# Tuning a minibinder against a Tenacibaculum CIA30 family protein

The target is a CIA30 family protein from Tenacibaculum: MKWLLILSFLMFLNDEIIIFDKDNNAQRWYIVNDTVMGGISSSSVKINEKGRLAFSGRVSTENNGGFAMTRMPIDINLSKQHSKIILRVKGDGKQYQLRLKSNESQRYSYVQVFRTNTQEQEIILPLTGFYPAFRGRKLNFGNFSANQIKEVAILIGNKKDEDFSLEIIKIAIQ

The starting binder has 77 residues: NDDDVDEDALYQDIEIAYHDLQRELEKDTGVSISGSGSEGAIRIIEEAMQSDNPKIRALLAELLDLLEDLIEVLRRQ

Predicted complex (target, then binder):
Amino acid sequence: MKWLLILSFLMFLNDEIIIFDKDNNAQRWYIVNDTVMGGISSSSVKINEKGRLAFSGRVSTENNGGFAMTRMPIDINLSKQHSKIILRVKGDGKQYQLRLKSNESQRYSYVQVFRTNTQEQEIILPLTGFYPAFRGRKLNFGNFSANQIKEVAILIGNKKDEDFSLEIIKIAIQ
Amino acid sequence: NDDDVDEDALYQDIEIAYHDLQRELEKDTGVSISGSGSEGAIRIIEEAMQSDNPKIRALLAELLDLLEDLIEVLRRQ
Repeated sequence: MKWLLILSFLMFLNDEIIIFDKDNNAQRWYIVNDTVMGGISSSSVKINEKGRLAFSGRVSTENNGGFAMTRMPIDINLSKQHSKIILRVKGDGKQYQLRLKSNESQRYSYVQVFRTNTQEQEIILPLTGFYPAFRGRKLNFGNFSANQIKEVAILIGNKKDEDFSLEIIKIAIQ
Repeated sequence: NDDDVDEDALYQDIEIAYHDLQRELEKDTGVSISGSGSEGAIRIIEEAMQSDNPKIRALLAELLDLLEDLIEVLRRQ
């Protein structure tokens, strides 16, 4: 009895949803480029030899471009105990956005900016820190409070020309 | 208010809207729509204008609203 209660309590403390890691990486990530309006940024997304998501390329601000983005449809249900996204990454010292949608028909995105260093690092993003954005502006309603996530995306767009290289090791919800 | 709009973020939203419309059109028709730059954008809009799918019509209307927002932002400069 005591050992079963202790084991159950320890398992409860590890209530984690894995969106991406080396063992959960089969779902395809899609590129959204800036070329429809004439931009010339380029990027690629792939799973590397270590099972990490390698998102890399060059952002150019020429021809009204200036971003690179990758996105993945997901189907995640949240409980009341889930409060934050845990990112484990190896970055390049640059700034990125993590973007969420709470349903497939949602037009706006919930956005949180994060900055990387050049080492493996863990970044904690509270769910309540994701603000709604659309039409070139922050919207005037509340931050993320939904009980589901239907899309995750990563965007780089820092208003300058730059090469970028980001490895995503893990995306999880705790 | 003019300072509410980040022009680069508006371009991003326009690109995302094209991608969403293109993807929904491909699901509806079963055919990839290809083309580069403005040619691709025109084909996406033309195909969407031919559709009677309410979801595609709504996405097109939103894309046109975003383009109108961009035109207004550029006119003020």

The site combines target strands carrying M69, R71, R99, K101 and F134 with several loops. One loop presents hydrophobic V36 and M37, while others supply F67 and the basic R107, R135 and K159. The binder lays helix 1 across this surface, with helix 3 alongside.

All structures and binding effects here come from computation, with nothing measured. Each round applies its swaps to the parent, meaning the best design so far.

## Round 1: E15F/E62V

With E15F/E62V, computed binding goes down, so the parent stays. In helix 1, E15 hydrogen bonds to the backbone of target V36 and M37. Phenylalanine still touches that loop but cannot make those bonds. In helix 3, V62 stays against target R107 and F134 but loses the salt bridge to R107. Either loss could be responsible.

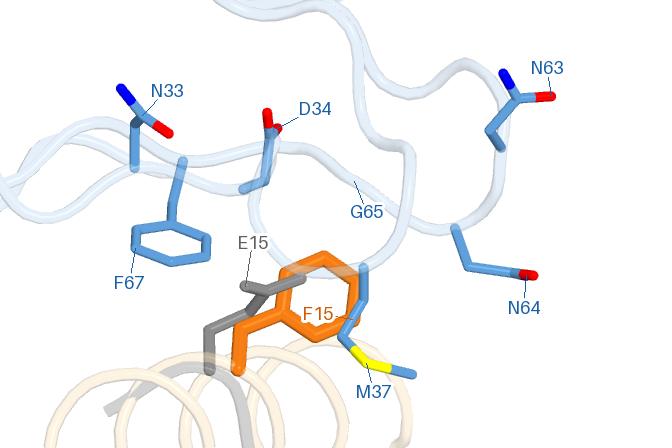
E15F near target D34, M37, N64 and F67, with the old side chain gray, the new one orange and target residues blue. Only one of the repeated predictions is pictured each time, with dashes for its possible hydrogen bonds; only those that persist from model to model count as bonds in the text.

## Round 2: A9L/E15D/Y18F

A9L/E15D/Y18F is predicted to boost binding and becomes the parent. These helix 1 positions largely keep their partners: L9 meets target G136, F18 lies against target V36 and M37, and the shorter D15 still bonds to their backbone. Nearby, binder I16 gains target F67 and binder H19 gains target V36. The helix may sit more snugly, though no single swap can take the credit.

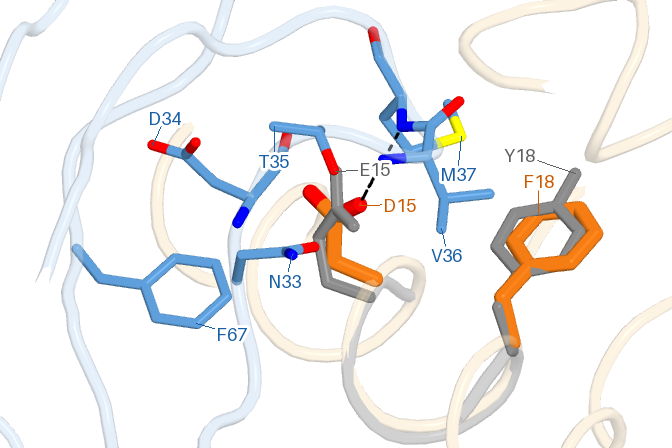
E15D and Y18F beside target D34, V36, M37 and F67.

## Round 3: S36H/A41Q

Predicted affinity increases with S36H/A41Q, and both swaps carry forward. Binder loop residue S36 has no lasting contact, whereas histidine touches target T35 and G38 and hydrogen bonds to the backbone of G38 and G39. In helix 2, A41 only grazes target V36, while glutamine rests against it and bonds to its backbone. The gain probably comes from gripping more of this loop.

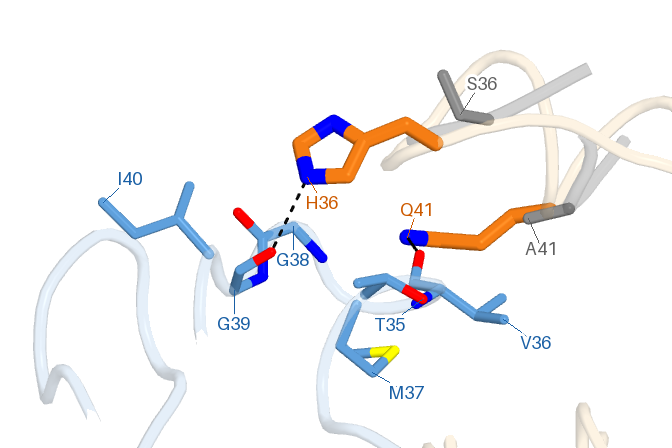
S36H and A41Q along the target loop from T35 to I40.

## Round 4: Q12R/G40L/D65S/L66M

Computed binding goes up with Q12R/G40L/D65S/L66M, making this the new parent. In helix 2, L40 adds a hydrophobic contact with target V36 that glycine lacks. In helix 3, S65 hydrogen bonds to target R135, which D65 hardly reaches, and M66 keeps leucine's contacts with target F134 and R135. R12 in helix 1 looks less comfortable, retaining target F67 but leaving L155 and approaching the like charge of R99. This round alone cannot separate the effects.

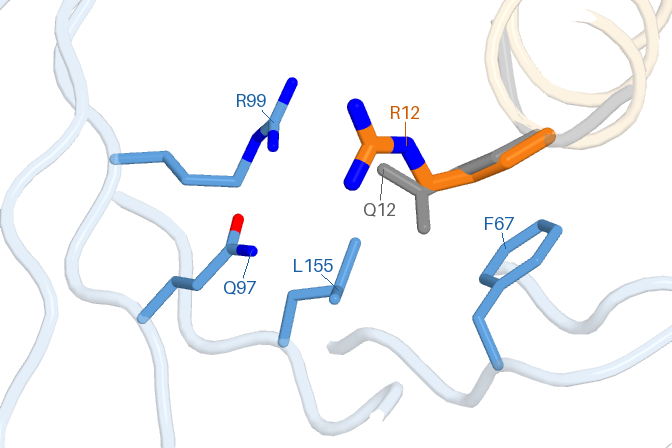
Q12R among target F67, Q97, R99 and L155.

## Round 5: D13N/E62M

D13N/E62M is predicted to diminish binding sharply and is dropped. In the parent, helix 1 residue D13 hydrogen bonds to the backbone of target R135 and G136, while binder E62 pairs with target R107. The variant cannot be placed reliably, so its contacts are unknown. Removing acids that face such a basic surface is a plausible cause.

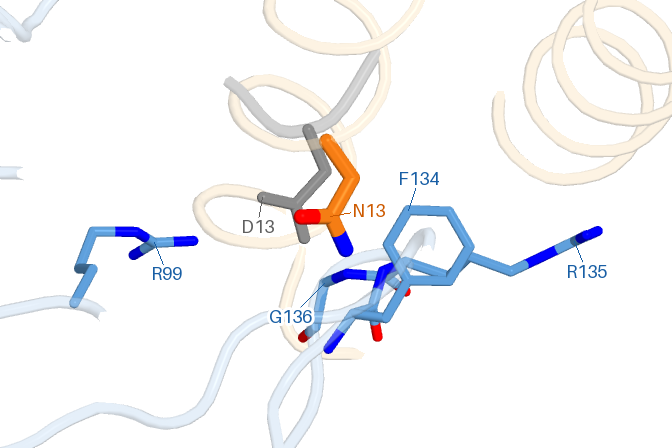
D13N overlaid on the parent's pose, near target R99, F134, R135 and G136.

## Round 6: A58S/E62D

A58S/E62D leaves predicted affinity about level, and the parent stays. D62 keeps the salt bridge to target R107 but loses F134, while S58 in helix 3 gains a hydrogen bond to that arginine. Binder D20 loses its own hold on target R107, so gains and losses may cancel.

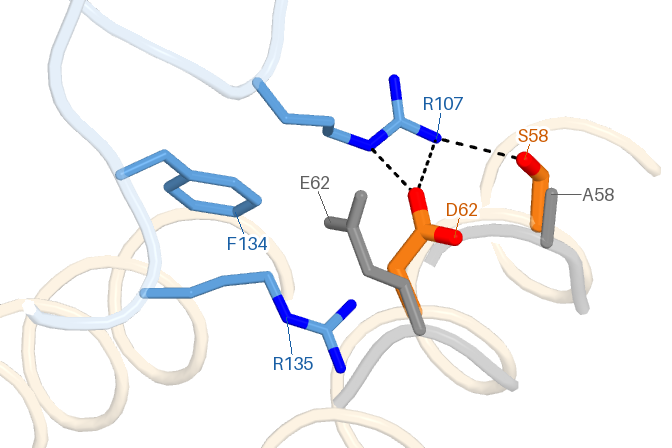
E62D and A58S beside target R107, F134 and R135.

## Round 7: V5I/D15W/I16T

Computed binding goes far down with V5I/D15W/I16T, which is discarded. No dependable binding geometry emerges. In the parent, loop residue V5 is peripheral, but D15 bonds to the target backbone and I16 covers target F67 and M69. Bulky tryptophan probably cannot stand in for the acid, and threonine offers less hydrophobic surface than isoleucine.

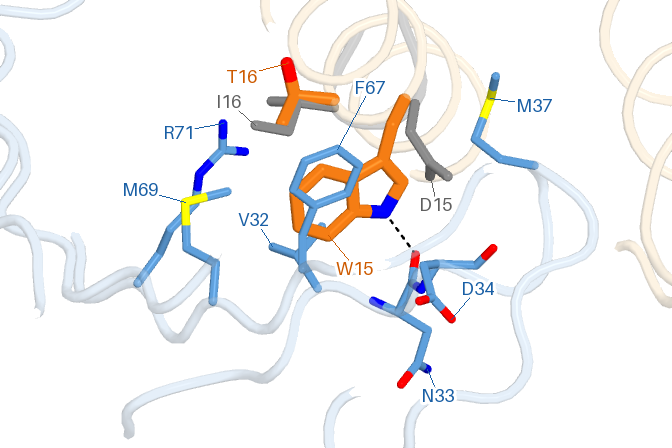
D15W and I16T near target D34, M37, F67 and M69.

## Round 8: V5S/F18Y/D20Y/S65W

Predicted affinity decreases steeply with V5S/F18Y/D20Y/S65W, so the parent holds. The variant's placement is too uncertain to read contacts from. F18Y merely restores the starting residue, but D20Y removes a helix 1 acid that bridges target R71, K101 and R107. That makes it a likely suspect, although tryptophan at 65 could also crowd target R135.

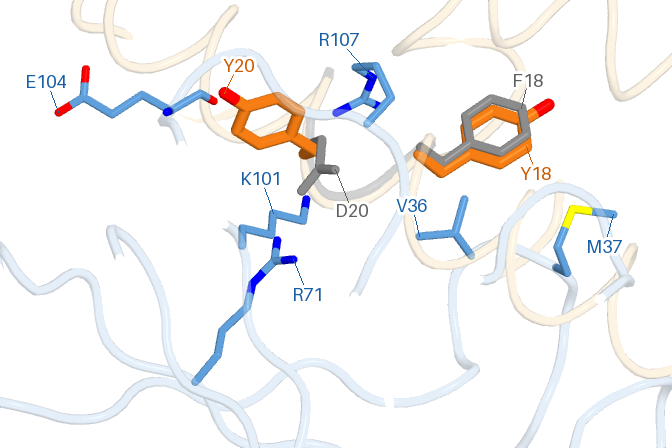
D20Y and F18Y overlaid on the parent's pose, with target V36, M37, R71, K101 and R107.

## Round 9: Y11V/S38P

Y11V/S38P makes little difference to computed binding and is not kept. Valine in helix 1 reaches target M37 and N64 just as tyrosine does, and proline in helix 2, like serine, only brushes target V36. The aromatic ring at 11 seems dispensable.

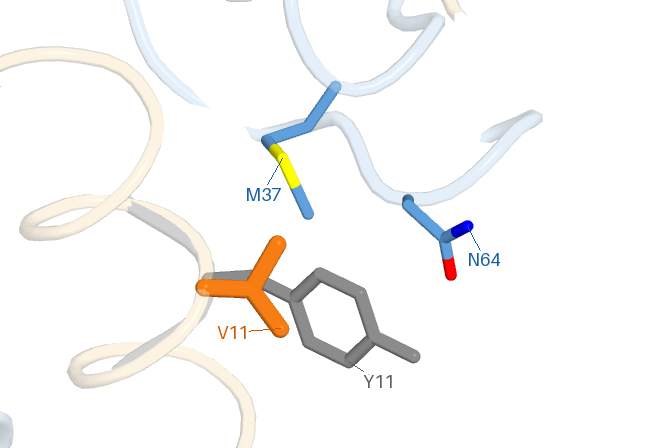
Y11V beside target M37 and N64.

## Round 10: I44P/D69Q

I44P/D69Q is predicted to diminish binding and is set aside. In helix 3, Q69 trades a salt bridge with target R135 for a hydrogen bond. Proline at 44 loses a marginal contact with target V36 and may distort helix 2. Binder E62 picks up target R135, but binder D20 lets go of target R107.

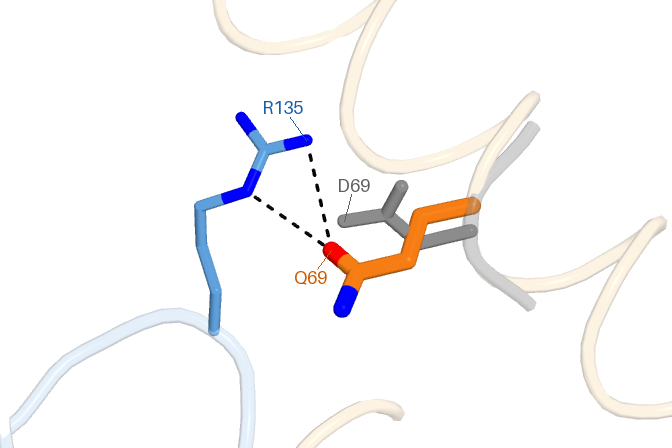
D69Q next to target R135.

## Round 11: R12Q/S65D

With R12Q/S65D, predicted affinity is essentially unchanged, and the parent remains. Q12 regains target L155 and removes the charge near R99, while D65 gives up the hydrogen bonds to target R135. Since this undoes half of round 4, those swaps either matter little or offset each other.

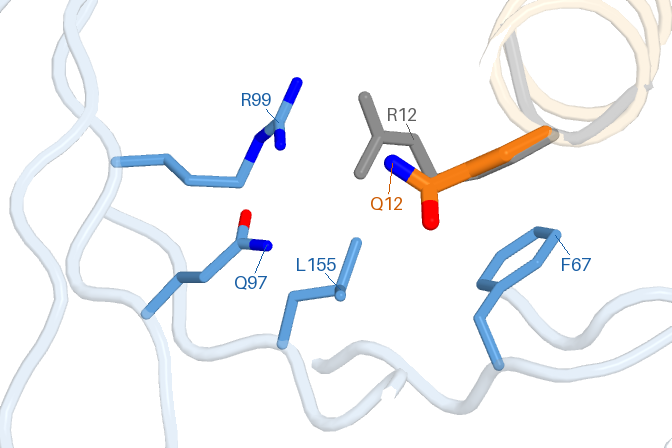
R12Q among target F67, Q97, R99 and L155.

## Round 12: N1L/M66L

Computed binding holds steady with N1L/M66L, and neither swap is adopted. Leucine at 66 meets target F134 and R135 as methionine does. At the binder's N terminus, L1 makes no lasting contact, while D2 pairs with target R137. Together with round 11, this points indirectly to G40L as the useful part of round 4.

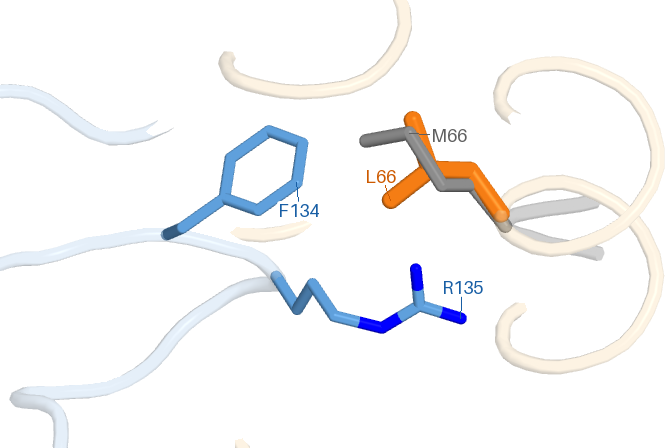
M66L against target F134 and R135.

## Round 13: L9Q/L10Y/D15I

L9Q/L10Y/D15I brings a large decrease in predicted affinity and is rejected. Binder positions 9 and 10 still touch target G136 and R135, respectively. Isoleucine at 15 keeps aspartate's neighbors but loses the bonds to the backbone of target V36 and M37, suggesting that filling this space is not enough.

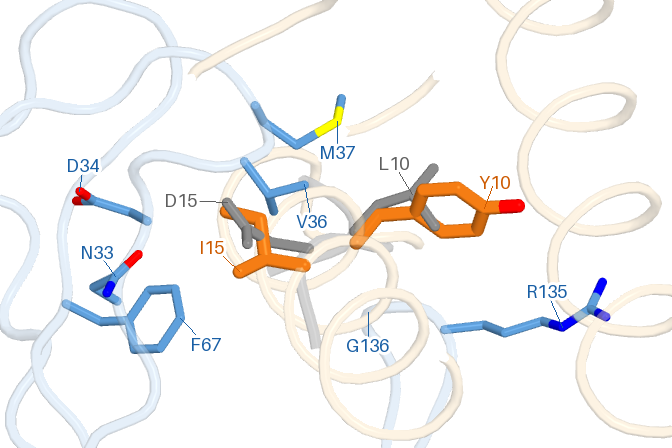
D15I and L10Y with target V36, M37, F67, R135 and G136.

## Round 14: D4S/D8I/L10M/I16F

Computed binding goes down heavily with D4S/D8I/L10M/I16F, leaving the parent in place. None of the new side chains holds a steady contact. Gone are D8's salt bridge to target K159, L10's contact with target R135 and I16's fit against target F67 and M69. The binder appears to shift, perhaps through lost charge pairing or an oversized ring at 16.

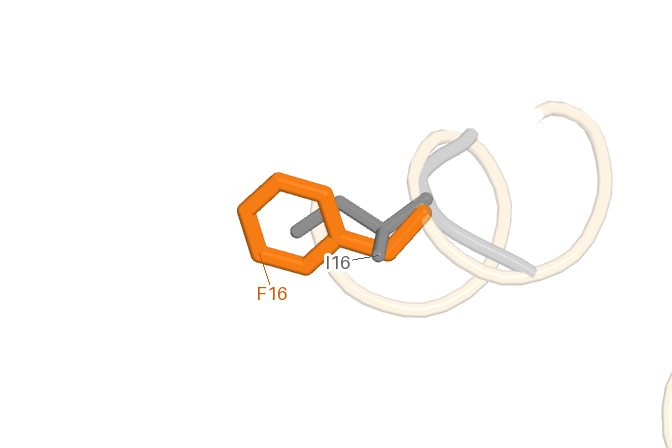
I16F with the parent overlaid on the variant's pose, and no target residue near enough to draw.

## Round 15: D4T/Y11F/I16L/F18L

Predicted affinity decreases with D4T/Y11F/I16L/F18L, so these swaps are dropped. Every changed position keeps its partners, including L16 on target F67 and M69 and L18 on target V36 and M37. The contacts do not explain this loss.

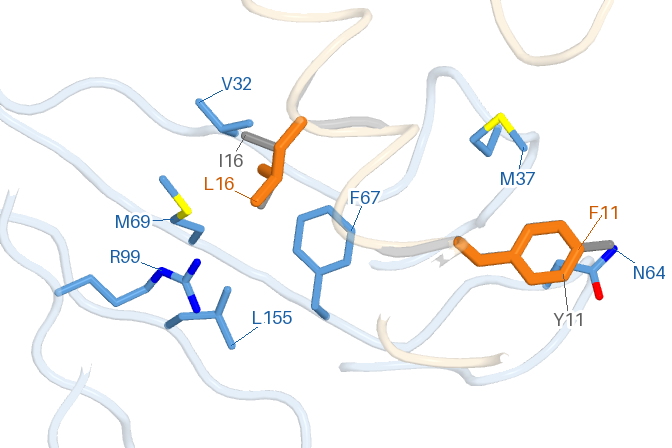
I16L and Y11F near target M37, N64, F67 and M69.

## Round 16: L10I/R12M/D15R

L10I/R12M/D15R is predicted to diminish binding greatly and is not kept. R15 forms a salt bridge with target D34 and bonds to the backbone of N64, but abandons the backbone of V36 and M37. Binder I10 loosens from target R135, while M12 gains target L155. The new contacts apparently cannot replace the old ones.

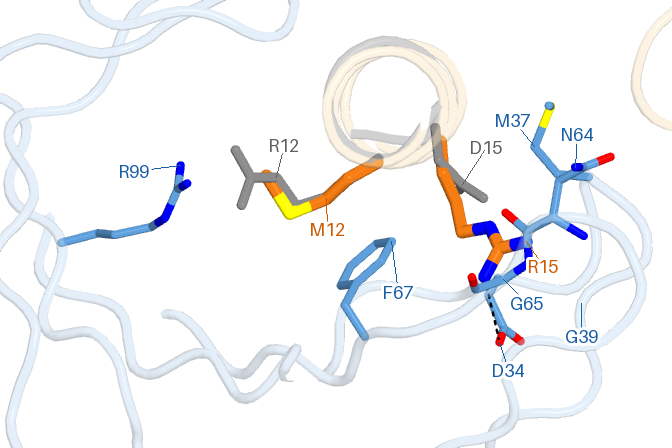
D15R and R12M near target D34, M37, N64, F67 and R99.

## Round 17: Y11F/I14E

With Y11F/I14E, computed binding goes down sharply, and the parent stands. F11 keeps tyrosine's partners. E14 in helix 1 still touches target M37 and adds a salt bridge to R135, yet binder D6 and D13 lose their hydrogen bonds to target G136. A charge at this formerly hydrophobic position may disturb how that loop is held.

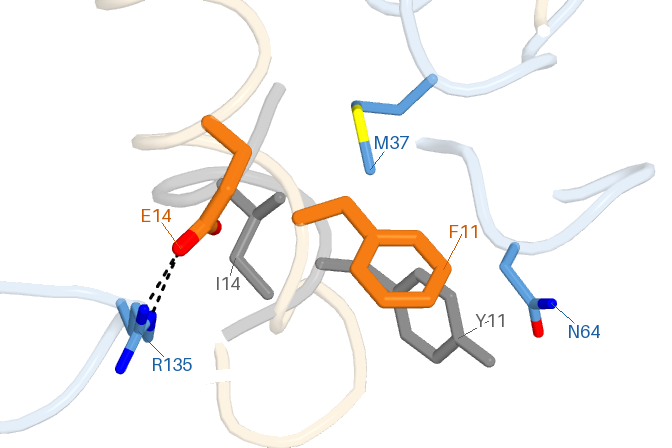
Y11F and I14E beside target M37, N64 and R135.

## The resulting design

The best design comes from round 4 and carries A9L/Q12R/E15D/Y18F/S36H/G40L/A41Q/D65S/L66M. Its predicted binding is far better than the start's, with a confidently modelled interface.

Its sequence is: NDDDVDEDLLYRDIDIAFHDLQRELEKDTGVSISGHGSELQIRIIEEAMQSDNPKIRALLAELLSMLEDLIEVLRRQ

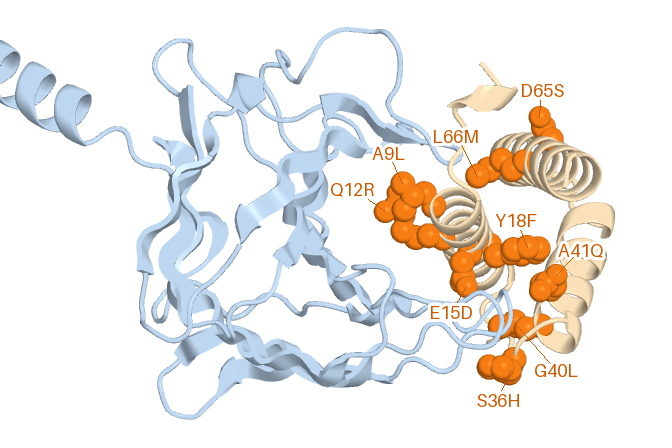
The final complex, with the target pale blue, the binder pale orange and side chains that differ from the start as orange spheres.

## What this target wants

Because the swaps come in groups, these preferences are inferences. The predictions favor a grip on the target's T35 to G39 loop through both backbone and side chains. That means an acid at binder position 15, hydrogen bonding residues such as H36 and Q41, and hydrophobic I14, F18 and L40 around target V36 and M37. Isoleucine at 16 suits target F67 and M69.

They also favor acids facing the basic residues: binder D6 and D8 at target K159, D20 at target R71, K101 and R107, D69 at target R135, and an acid at 62 for target R107. Binder D13 holds the backbone of target R135 and G136. Positions 11, 12, 38 and 66 look more forgiving.

The predictions argue against hydrophobic or basic residues at 15, neutralizing the interface acids, a charge at 14 and proline at 44. A new salt bridge appears to be a poor trade when it costs hydrogen bonds to the target's backbone.